Q: How does a binder grip a surface that mixes exposed strand backbone, greasy side chains and acidic groups? The target is a YqgQ family protein from Savagea, and the binder is a nanobody.

Target: MYIKHELNEMYDVQQLLKQFNIFVYFGDQEADCILMQSELKDLFDSGMLEREDYIRAAAIVRQRLNLIKQEK

Starting nanobody: QVQLQESGGGLVQAGGSLRLSCAASGRTSGLRIMGWFRQAPGKEREFVTAIHLKVGITNYADSVKGRFTISRDNAKNTAYLQMNSLKPEDTAVYYCAGSEGPISVDPDSMQYWGQGTQVTVSS

Predicted starting complex, target first:
């Protein structure tokens, strides 16, 4: 069971992952987003993350990843 | 609970190649990250490269990009470092490291360390 917070930006997704002791600092912004996507999917597939929160968190990370790719 | 053992170090001339191996043993199922760090005499340990074992994504220090390649064989719980176009400044003790916790390249986040293997590149 995790504490539900509003999911509007990357900070909120990082705080969500932190509740599961998941910390992603792989040293590259694009890599971090890709790894966060993998961690969110694992939480959802294992039943630890509700579908609505997974869909919203995944969308935030994907949007950030798209922006990073457009900048380089 | 996880032991890391490096192998493959040695003496090589500049421009040469070496392949390092890091075998993980023990309770390896929780291991998320494996990587390589190096330490030259009188210097702090520095990041070389790391790989996320499940996803396969990598990160390389700028000083080794294009020359070094990290890979893994999950069936053997082993990470490899292929070092090509070696330079005298690559001379260092190379340490294998691993983590079950943070997905991070920070040496302070690594939970397991090998004993190190010496790589010496002569000019």
């Amino acid at each position: 069971m995790y504490i539900k917070h509003e999911l509007n930006e990357m900070y909120d997704v990082q705080q969500l992952l932190k509740q599961f002791n998941i910390f992603v600092y792989f040293g590259d912004q694009e890599a971090d987003c890709i790894l966060m996507q993998s961690e969110l999917k694992d939480l959802f597939d294992s039943g630890m993350l509700e579908r609505e929160d997974y869909i919203r968190a995944a969308a935030i990370v994907r949007q950030r990843l798209n922006l990073i790719k457009q900048e380089k | 609970q996880v032991q890391l053992q490096e192998s493959g170090g040695g003496l090589v001339q500049a421009g040469g190649s070496l392949r390092l191996s890091c075998a993980a043993s023990g309770r390896t199922s929780g291991l998320r990250i494996m990587g390589w760090f190096r330490q030259a005499p009188g210097k702090e340990r520095e990041f070389v490269t790391a790989i996320h074992l499940k996803v396969g994504i990598t990160n390389y220090a700028d000083s080794v990009k294009g020359r070094f390649t990290i890979s893994r064989d999950n069936a053997k719980n082993t990470a490899y470092l292929q070092m090509n176009s070696l330079k005298p400044e690559d001379t260092a003790v190379y340490y294998c490291a691993g983590s079950e916790g943070p997905i991070s390249v920070d040496p302070d986040s690594m939970q397991y360390w090998g004993q190190g293997t010496q790589v010496t590149v002569s000019s």

A: It needs hydrogen bonds, nonpolar contact and complementary charge that fit together. Every structure and binding effect here is computed, not measured. Numbering runs sequentially along each chain, without an antibody scheme. At the start, the binder's CDR3 loop pairs with the target strand from Phe23 to Tyr25, while CDR2 covers target Phe26 and the helix carrying Leu35 and Asp42.

Q: Tell me if Arg32Lys, in CDR1, compromises binding.

A: It doesn't; it strengthens predicted binding, and this variant becomes the incumbent, the design to beat. Both side chains are positive and only graze target Glu39, so the contacts don't explain the gain.

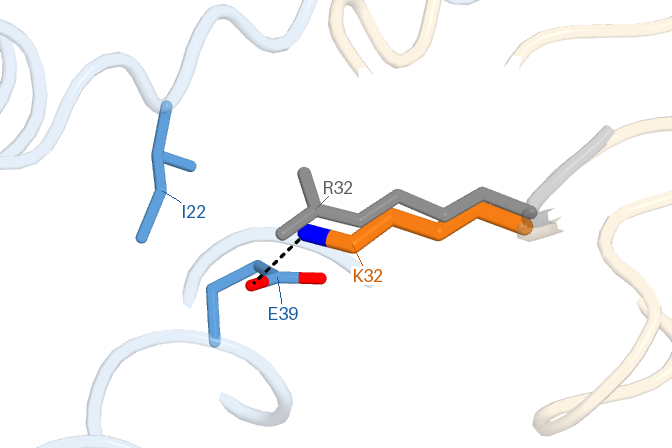
Arg32Lys near target Ile22 and Glu39, with the old side chain gray, the new one orange and target residues blue. Throughout, dashed lines are the polar contacts of just the one model drawn; the discussion ignores those that don't recur across predictions.

Q: Should I expect Val55Ile+Ile57Lys, in CDR2, to leave binding intact or change it?

A: Expect a change, much for the worse. Ile55 keeps target Leu35 and adds Ser38, but Lys57 loses isoleucine's contact with target Phe26 and Leu35. Binder Ser104 and Val105 also lose their hydrogen bonds to the target's Tyr25 backbone. A charge on a nonpolar patch is a plausible cause, though the trial doesn't separate the replacements.

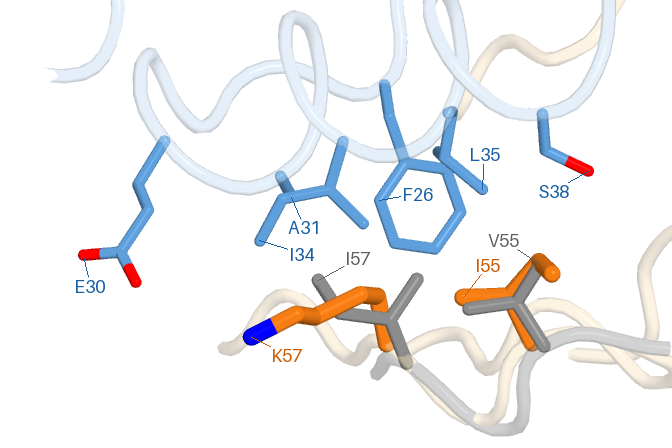
Val55Ile+Ile57Lys with target Phe26, Ala31, Ile34, Leu35 and Ser38.

Q: Does Ser104Ile, in CDR3, undermine what the incumbent does well?

A: Yes, severely, in the prediction. Serine lies against target Tyr25 and hydrogen-bonds to its backbone. Isoleucine touches both Phe23 and Tyr25 on the target but has no hydroxyl for that bond. Added nonpolar surface seems a poor trade for a small polar residue here.

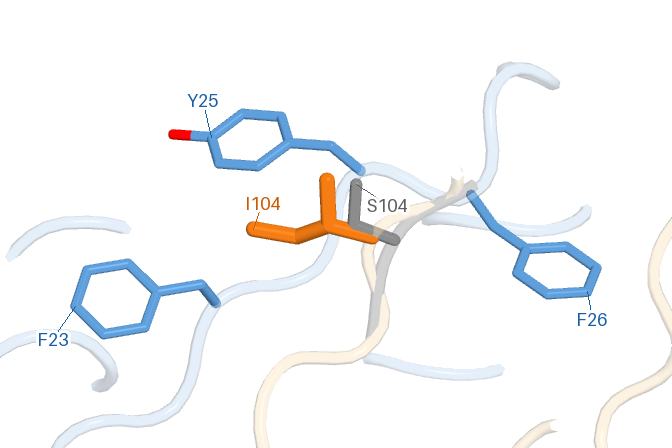
Ser104Ile beside target Phe23, Tyr25 and Phe26.

Q: How does the His52Tyr variant compare with the incumbent in affinity?

A: Its predicted affinity falls far short. In CDR2, histidine rests on target Leu35; tyrosine keeps that contact and hydrogen-bonds to target Ser38 and Glu39. Binder Lys54 also gains a bond to Ser38, while binder Val55 loses Leu35. With so much gained, the contacts alone don't explain the drop.

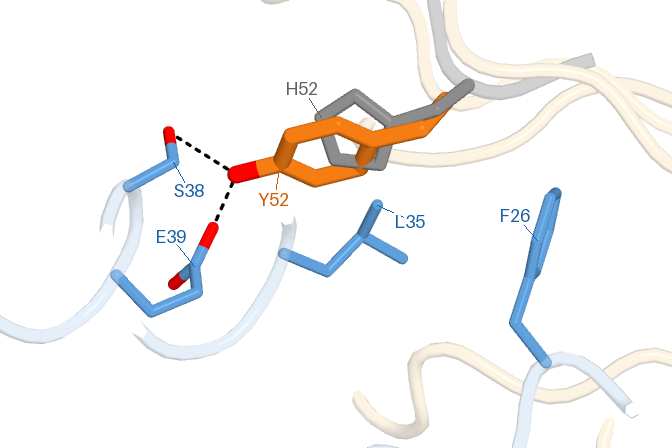
His52Tyr with target Leu35, Ser38 and Glu39.

Q: Any binding penalty from Asn59Asp+Ser104Gly?

A: Yes, a large predicted penalty. In CDR2, Asp59 still touches target Phe26 but loses asparagine's hydrogen bond to its backbone. Gly104 gives up serine's bond to target Tyr25, and binder Val105 loses its own, although binder Asp106 gains one. Either replacement could be responsible.

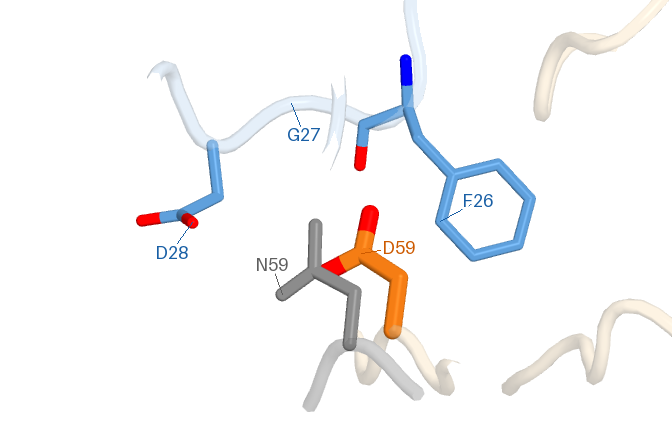
Asn59Asp beside target Phe26, Gly27 and Asp28.

Q: Tell me if Ile103Trp compromises binding.

A: Yes, predicted binding is badly compromised. Ile103 anchors CDR3, pairing its backbone with target Phe23 and Tyr25 while its side chain meets Val24 and Glu39. The tryptophan variant has no reliable modelled placement, so its contacts are unknown. The large ring may simply not fit.

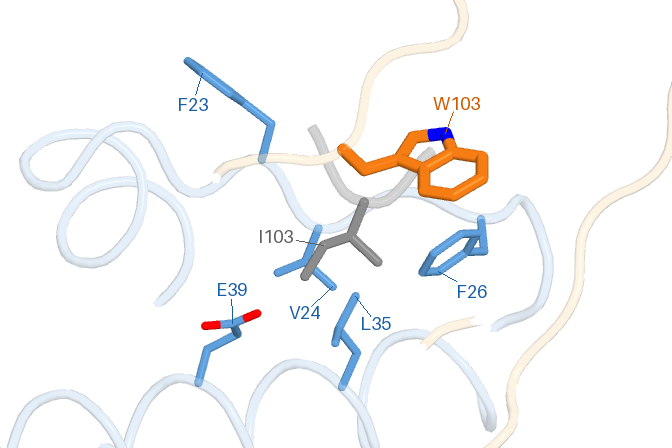
Ile103Trp with target Phe23, Val24, Leu35 and Glu39.

Q: Should I expect Asn59Asp alone to leave binding intact or change it?

A: Expect it to become much weaker. The hydrogen bond to the target's Phe26 backbone disappears again, as do those from binder Ser104 and Val105 to target Tyr25. Asparagine's amide can donate a hydrogen bond and aspartate's carboxylate cannot, which probably contributes. This replacement is harmful even without Ser104Gly.

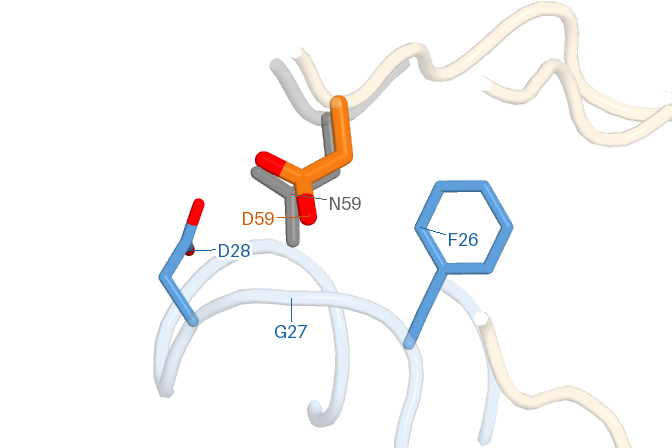
Asn59Asp near target Phe26, Gly27 and Asp28.

Q: Does His52Tyr+Val55Leu undermine the incumbent's hold?

A: No, it is predicted to build on it, and the pair joins Lys32 in the new incumbent. Tyr52 lies across target Leu35, Ser38 and Glu39, hydrogen-bonding to the serine and glutamate. Binder Lys54 gains bonds to Ser38, and binder Lys32 settles against Glu39. Leu55 gives up valine's contact with Leu35 and only brushes the helix. Yet tyrosine does poorly alongside Val55, so leucine makes the difference, perhaps by letting the loop accommodate the larger ring.

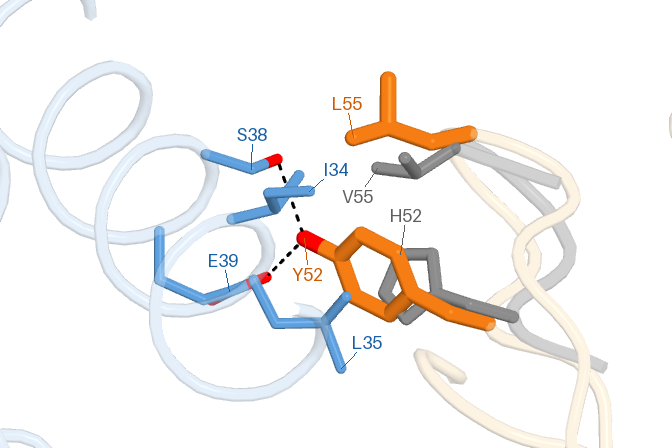
His52Tyr+Val55Leu with target Ile34, Leu35, Ser38 and Glu39.

Q: How does Lys32Arg+Tyr52His compare with that incumbent in affinity?

A: It falls far short in the prediction. Arg32 keeps a salt bridge to target Glu39 but fits less closely against it. His52 retains only target Leu35, and binder Lys54 loses its bonds to target Ser38 and its close contact with Asp42. Leu55 appears insufficient by itself, though the cost can't be divided between these reversions.

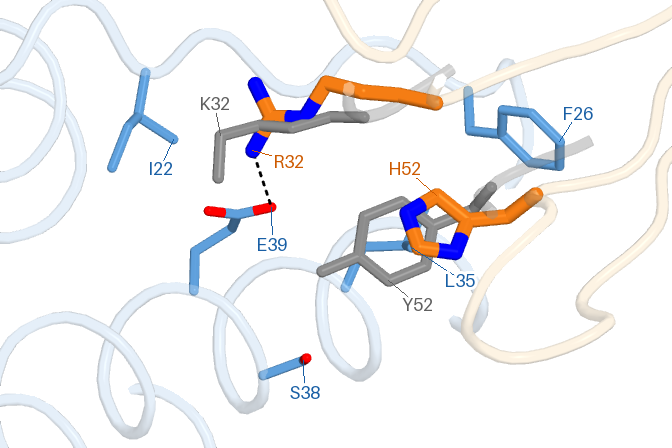
Lys32Arg+Tyr52His with target Ile22, Leu35, Ser38 and Glu39.

Q: Any binding penalty from Ile57Val?

A: None to speak of is predicted, and no bonus either, so the incumbent keeps Ile57. Valine holds target Leu35 and trades Ile34 for Phe26. This nonpolar patch seems to accept a slightly smaller branched side chain.

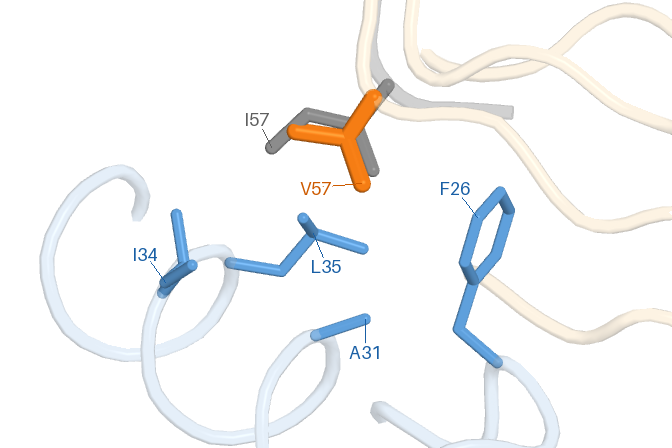
Ile57Val among target Phe26, Ala31, Ile34 and Leu35.

Q: Tell me if Tyr52His+Ser104Gly compromises binding.

A: Yes, computed binding suffers greatly. Histidine loses tyrosine's bonds to target Ser38 and Glu39, and binder Lys54 lets go of Ser38. Glycine loses serine's bond to the target's Tyr25 backbone, while binder Asp106 gains one to Tyr25. Both helix and strand contacts erode, so neither replacement can be singled out.

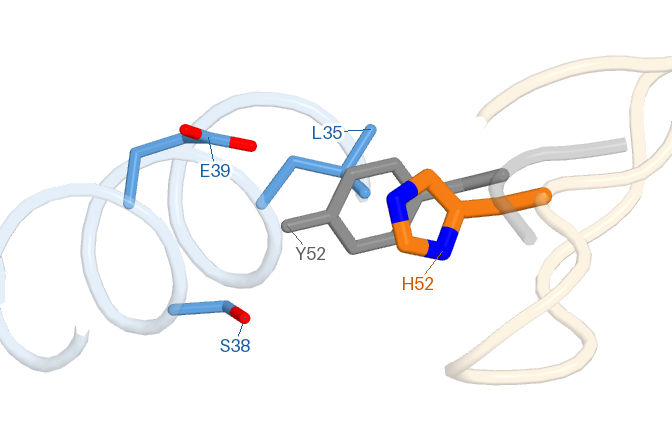
Tyr52His beside target Leu35, Ser38 and Glu39.

Q: Should I expect Ile57Leu+Ile103Phe to preserve binding or change it?

A: Expect a large change for the worse. Leu57 trades target Leu35 for Phe26. Phe103 keeps the strand pairing and reaches further, to target Ile22 and Leu35. However, binder Gly101 loses its backbone bond to target Phe23, and binder Lys54 loosens on the helix. The ring may displace its neighbors, but Leu57 could also contribute.

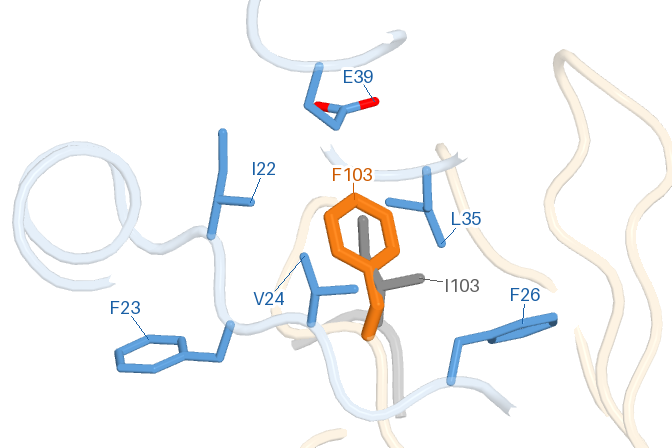
Ile103Phe with target Ile22, Val24, Leu35 and Glu39.

Q: Does Val105Leu, in CDR3, undermine what already works?

A: No, it improves modelled binding and is carried into the incumbent. Like valine, leucine pairs with the target's Tyr25 backbone and leans on Phe26. Binder Pro102 now meets target Phe23, while binder Ser104 loses its bond and close contact with Tyr25. The longer side chain may seat the loop better, though the contacts don't settle this.

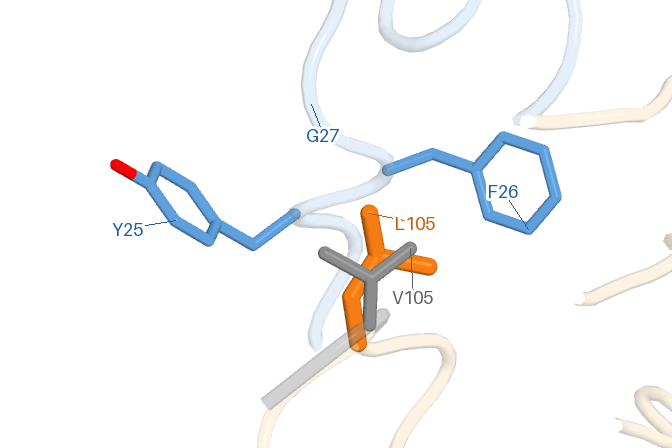
Val105Leu beside target Tyr25, Phe26 and Gly27.

Q: On this background, how does Ser104Ile compare in affinity?

A: It is predicted to fall short of the incumbent. Serine now only skims target Phe23 and Tyr25; isoleucine presses against both, while binder Lys54 loses its bond to the target's Ser38 backbone. Serine has no bond to Tyr25 to lose here, so bulk or branching may be a problem on both backgrounds.

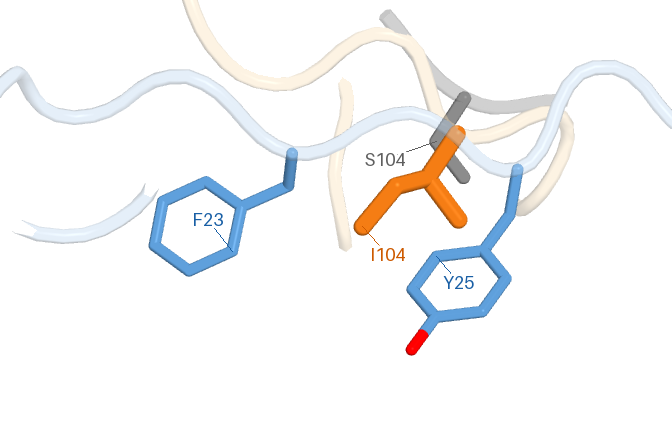
Ser104Ile with target Phe23 and Tyr25.

Q: Any binding penalty from Pro102Leu+Leu105Val?

A: Yes, a heavy one is predicted. Leu102 touches target Phe23 as proline does. Val105 keeps target Phe26 but lacks the backbone bond to Tyr25. Valine can make that bond when Pro102 is present, so proline's rigidity may help shape CDR3, but this trial also undoes a favorable replacement.

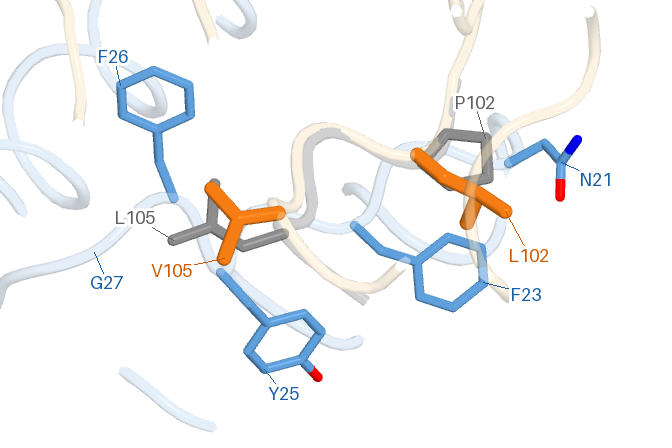
Pro102Leu+Leu105Val along target Phe23, Tyr25 and Phe26.

Q: Tell me if Asn59Thr compromises binding.

A: Yes, predicted binding drops sharply. Threonine preserves both the contact with target Phe26 and the bond to its backbone, yet binder Gly101 and Leu105 lose their pairing with target Phe23 and Tyr25. Aspartate also disturbs strand pairing, which suggests that asparagine's exact geometry matters beyond its hydrogen bond.

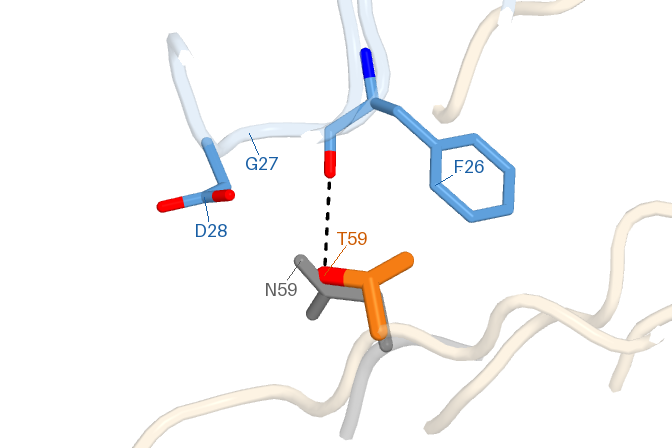
Asn59Thr near target Phe26, Gly27 and Asp28.

Q: Should I expect Pro102Tyr+Ser104Ile to leave binding intact or change it?

A: Expect far weaker binding. In the incumbent, Pro102 rests on target Phe23 and Ser104 lightly touches the strand. The variant can't be placed with confidence, so there are no new contacts to interpret. Ser104Ile is already unfavorable alone, leaving tyrosine's share unknown.

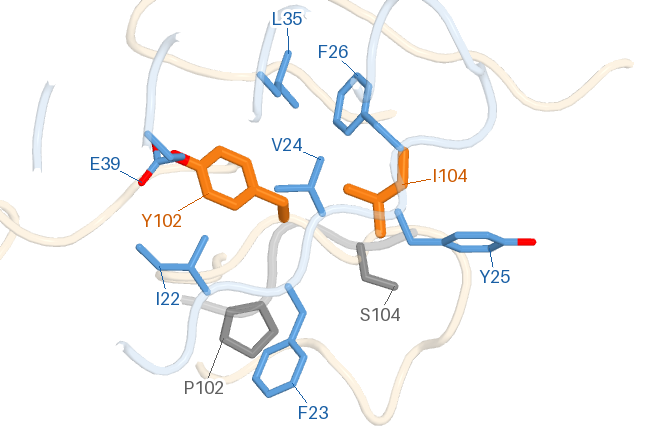
Pro102Tyr+Ser104Ile laid onto the earlier design's pose, with target Phe23, Val24, Tyr25 and Phe26.

Q: Which design comes out best overall?

A: The one carrying Arg32Lys+His52Tyr+Val55Leu+Val105Leu. It is predicted to bind far better than the start, and its interface is modelled with confidence.

Final nanobody: QVQLQESGGGLVQAGGSLRLSCAASGRTSGLKIMGWFRQAPGKEREFVTAIYLKLGITNYADSVKGRFTISRDNAKNTAYLQMNSLKPEDTAVYYCAGSEGPISLDPDSMQYWGQGTQVTVSS

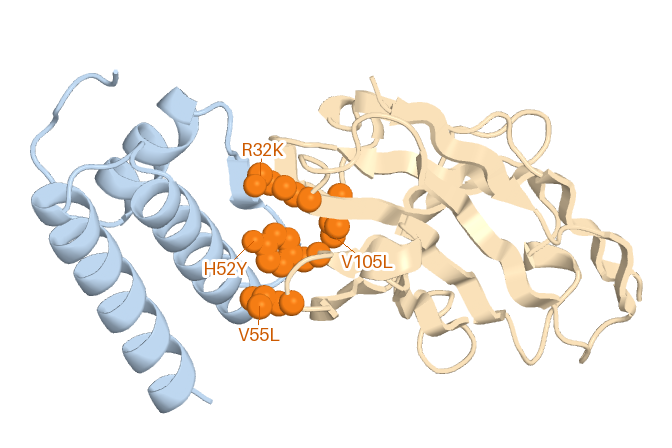
The final complex, with the target pale blue, the binder pale orange and side chains that differ from the start as orange spheres.

Q: What does this target want from a binder?

A: Along the strand, the predictions favor backbone pairing from binder Gly101, Ile103 and Leu105 to target Phe23 and Tyr25, with proline at 102 and a small serine at 104. Around target Phe26, they favor nonpolar cover from binder Ile33, Ala50, Leu105 and isoleucine or valine at 57, plus Asn59's amide for the backbone.

On the helix, they favor binder Tyr52 bonding to target Ser38 and Glu39, provided Leu55 accompanies it, with binder Lys32 and Lys54 answering the charges of target Glu39 and Asp42.

They disfavor tryptophan at binder position 103, isoleucine at 104, and aspartate or threonine at 59. Lysine at 57, phenylalanine at 103, glycine at 104 and replacements of Pro102 are suspect too, though seen only in combinations. Above all, they discourage adding side-chain contact at the expense of the strand pairing.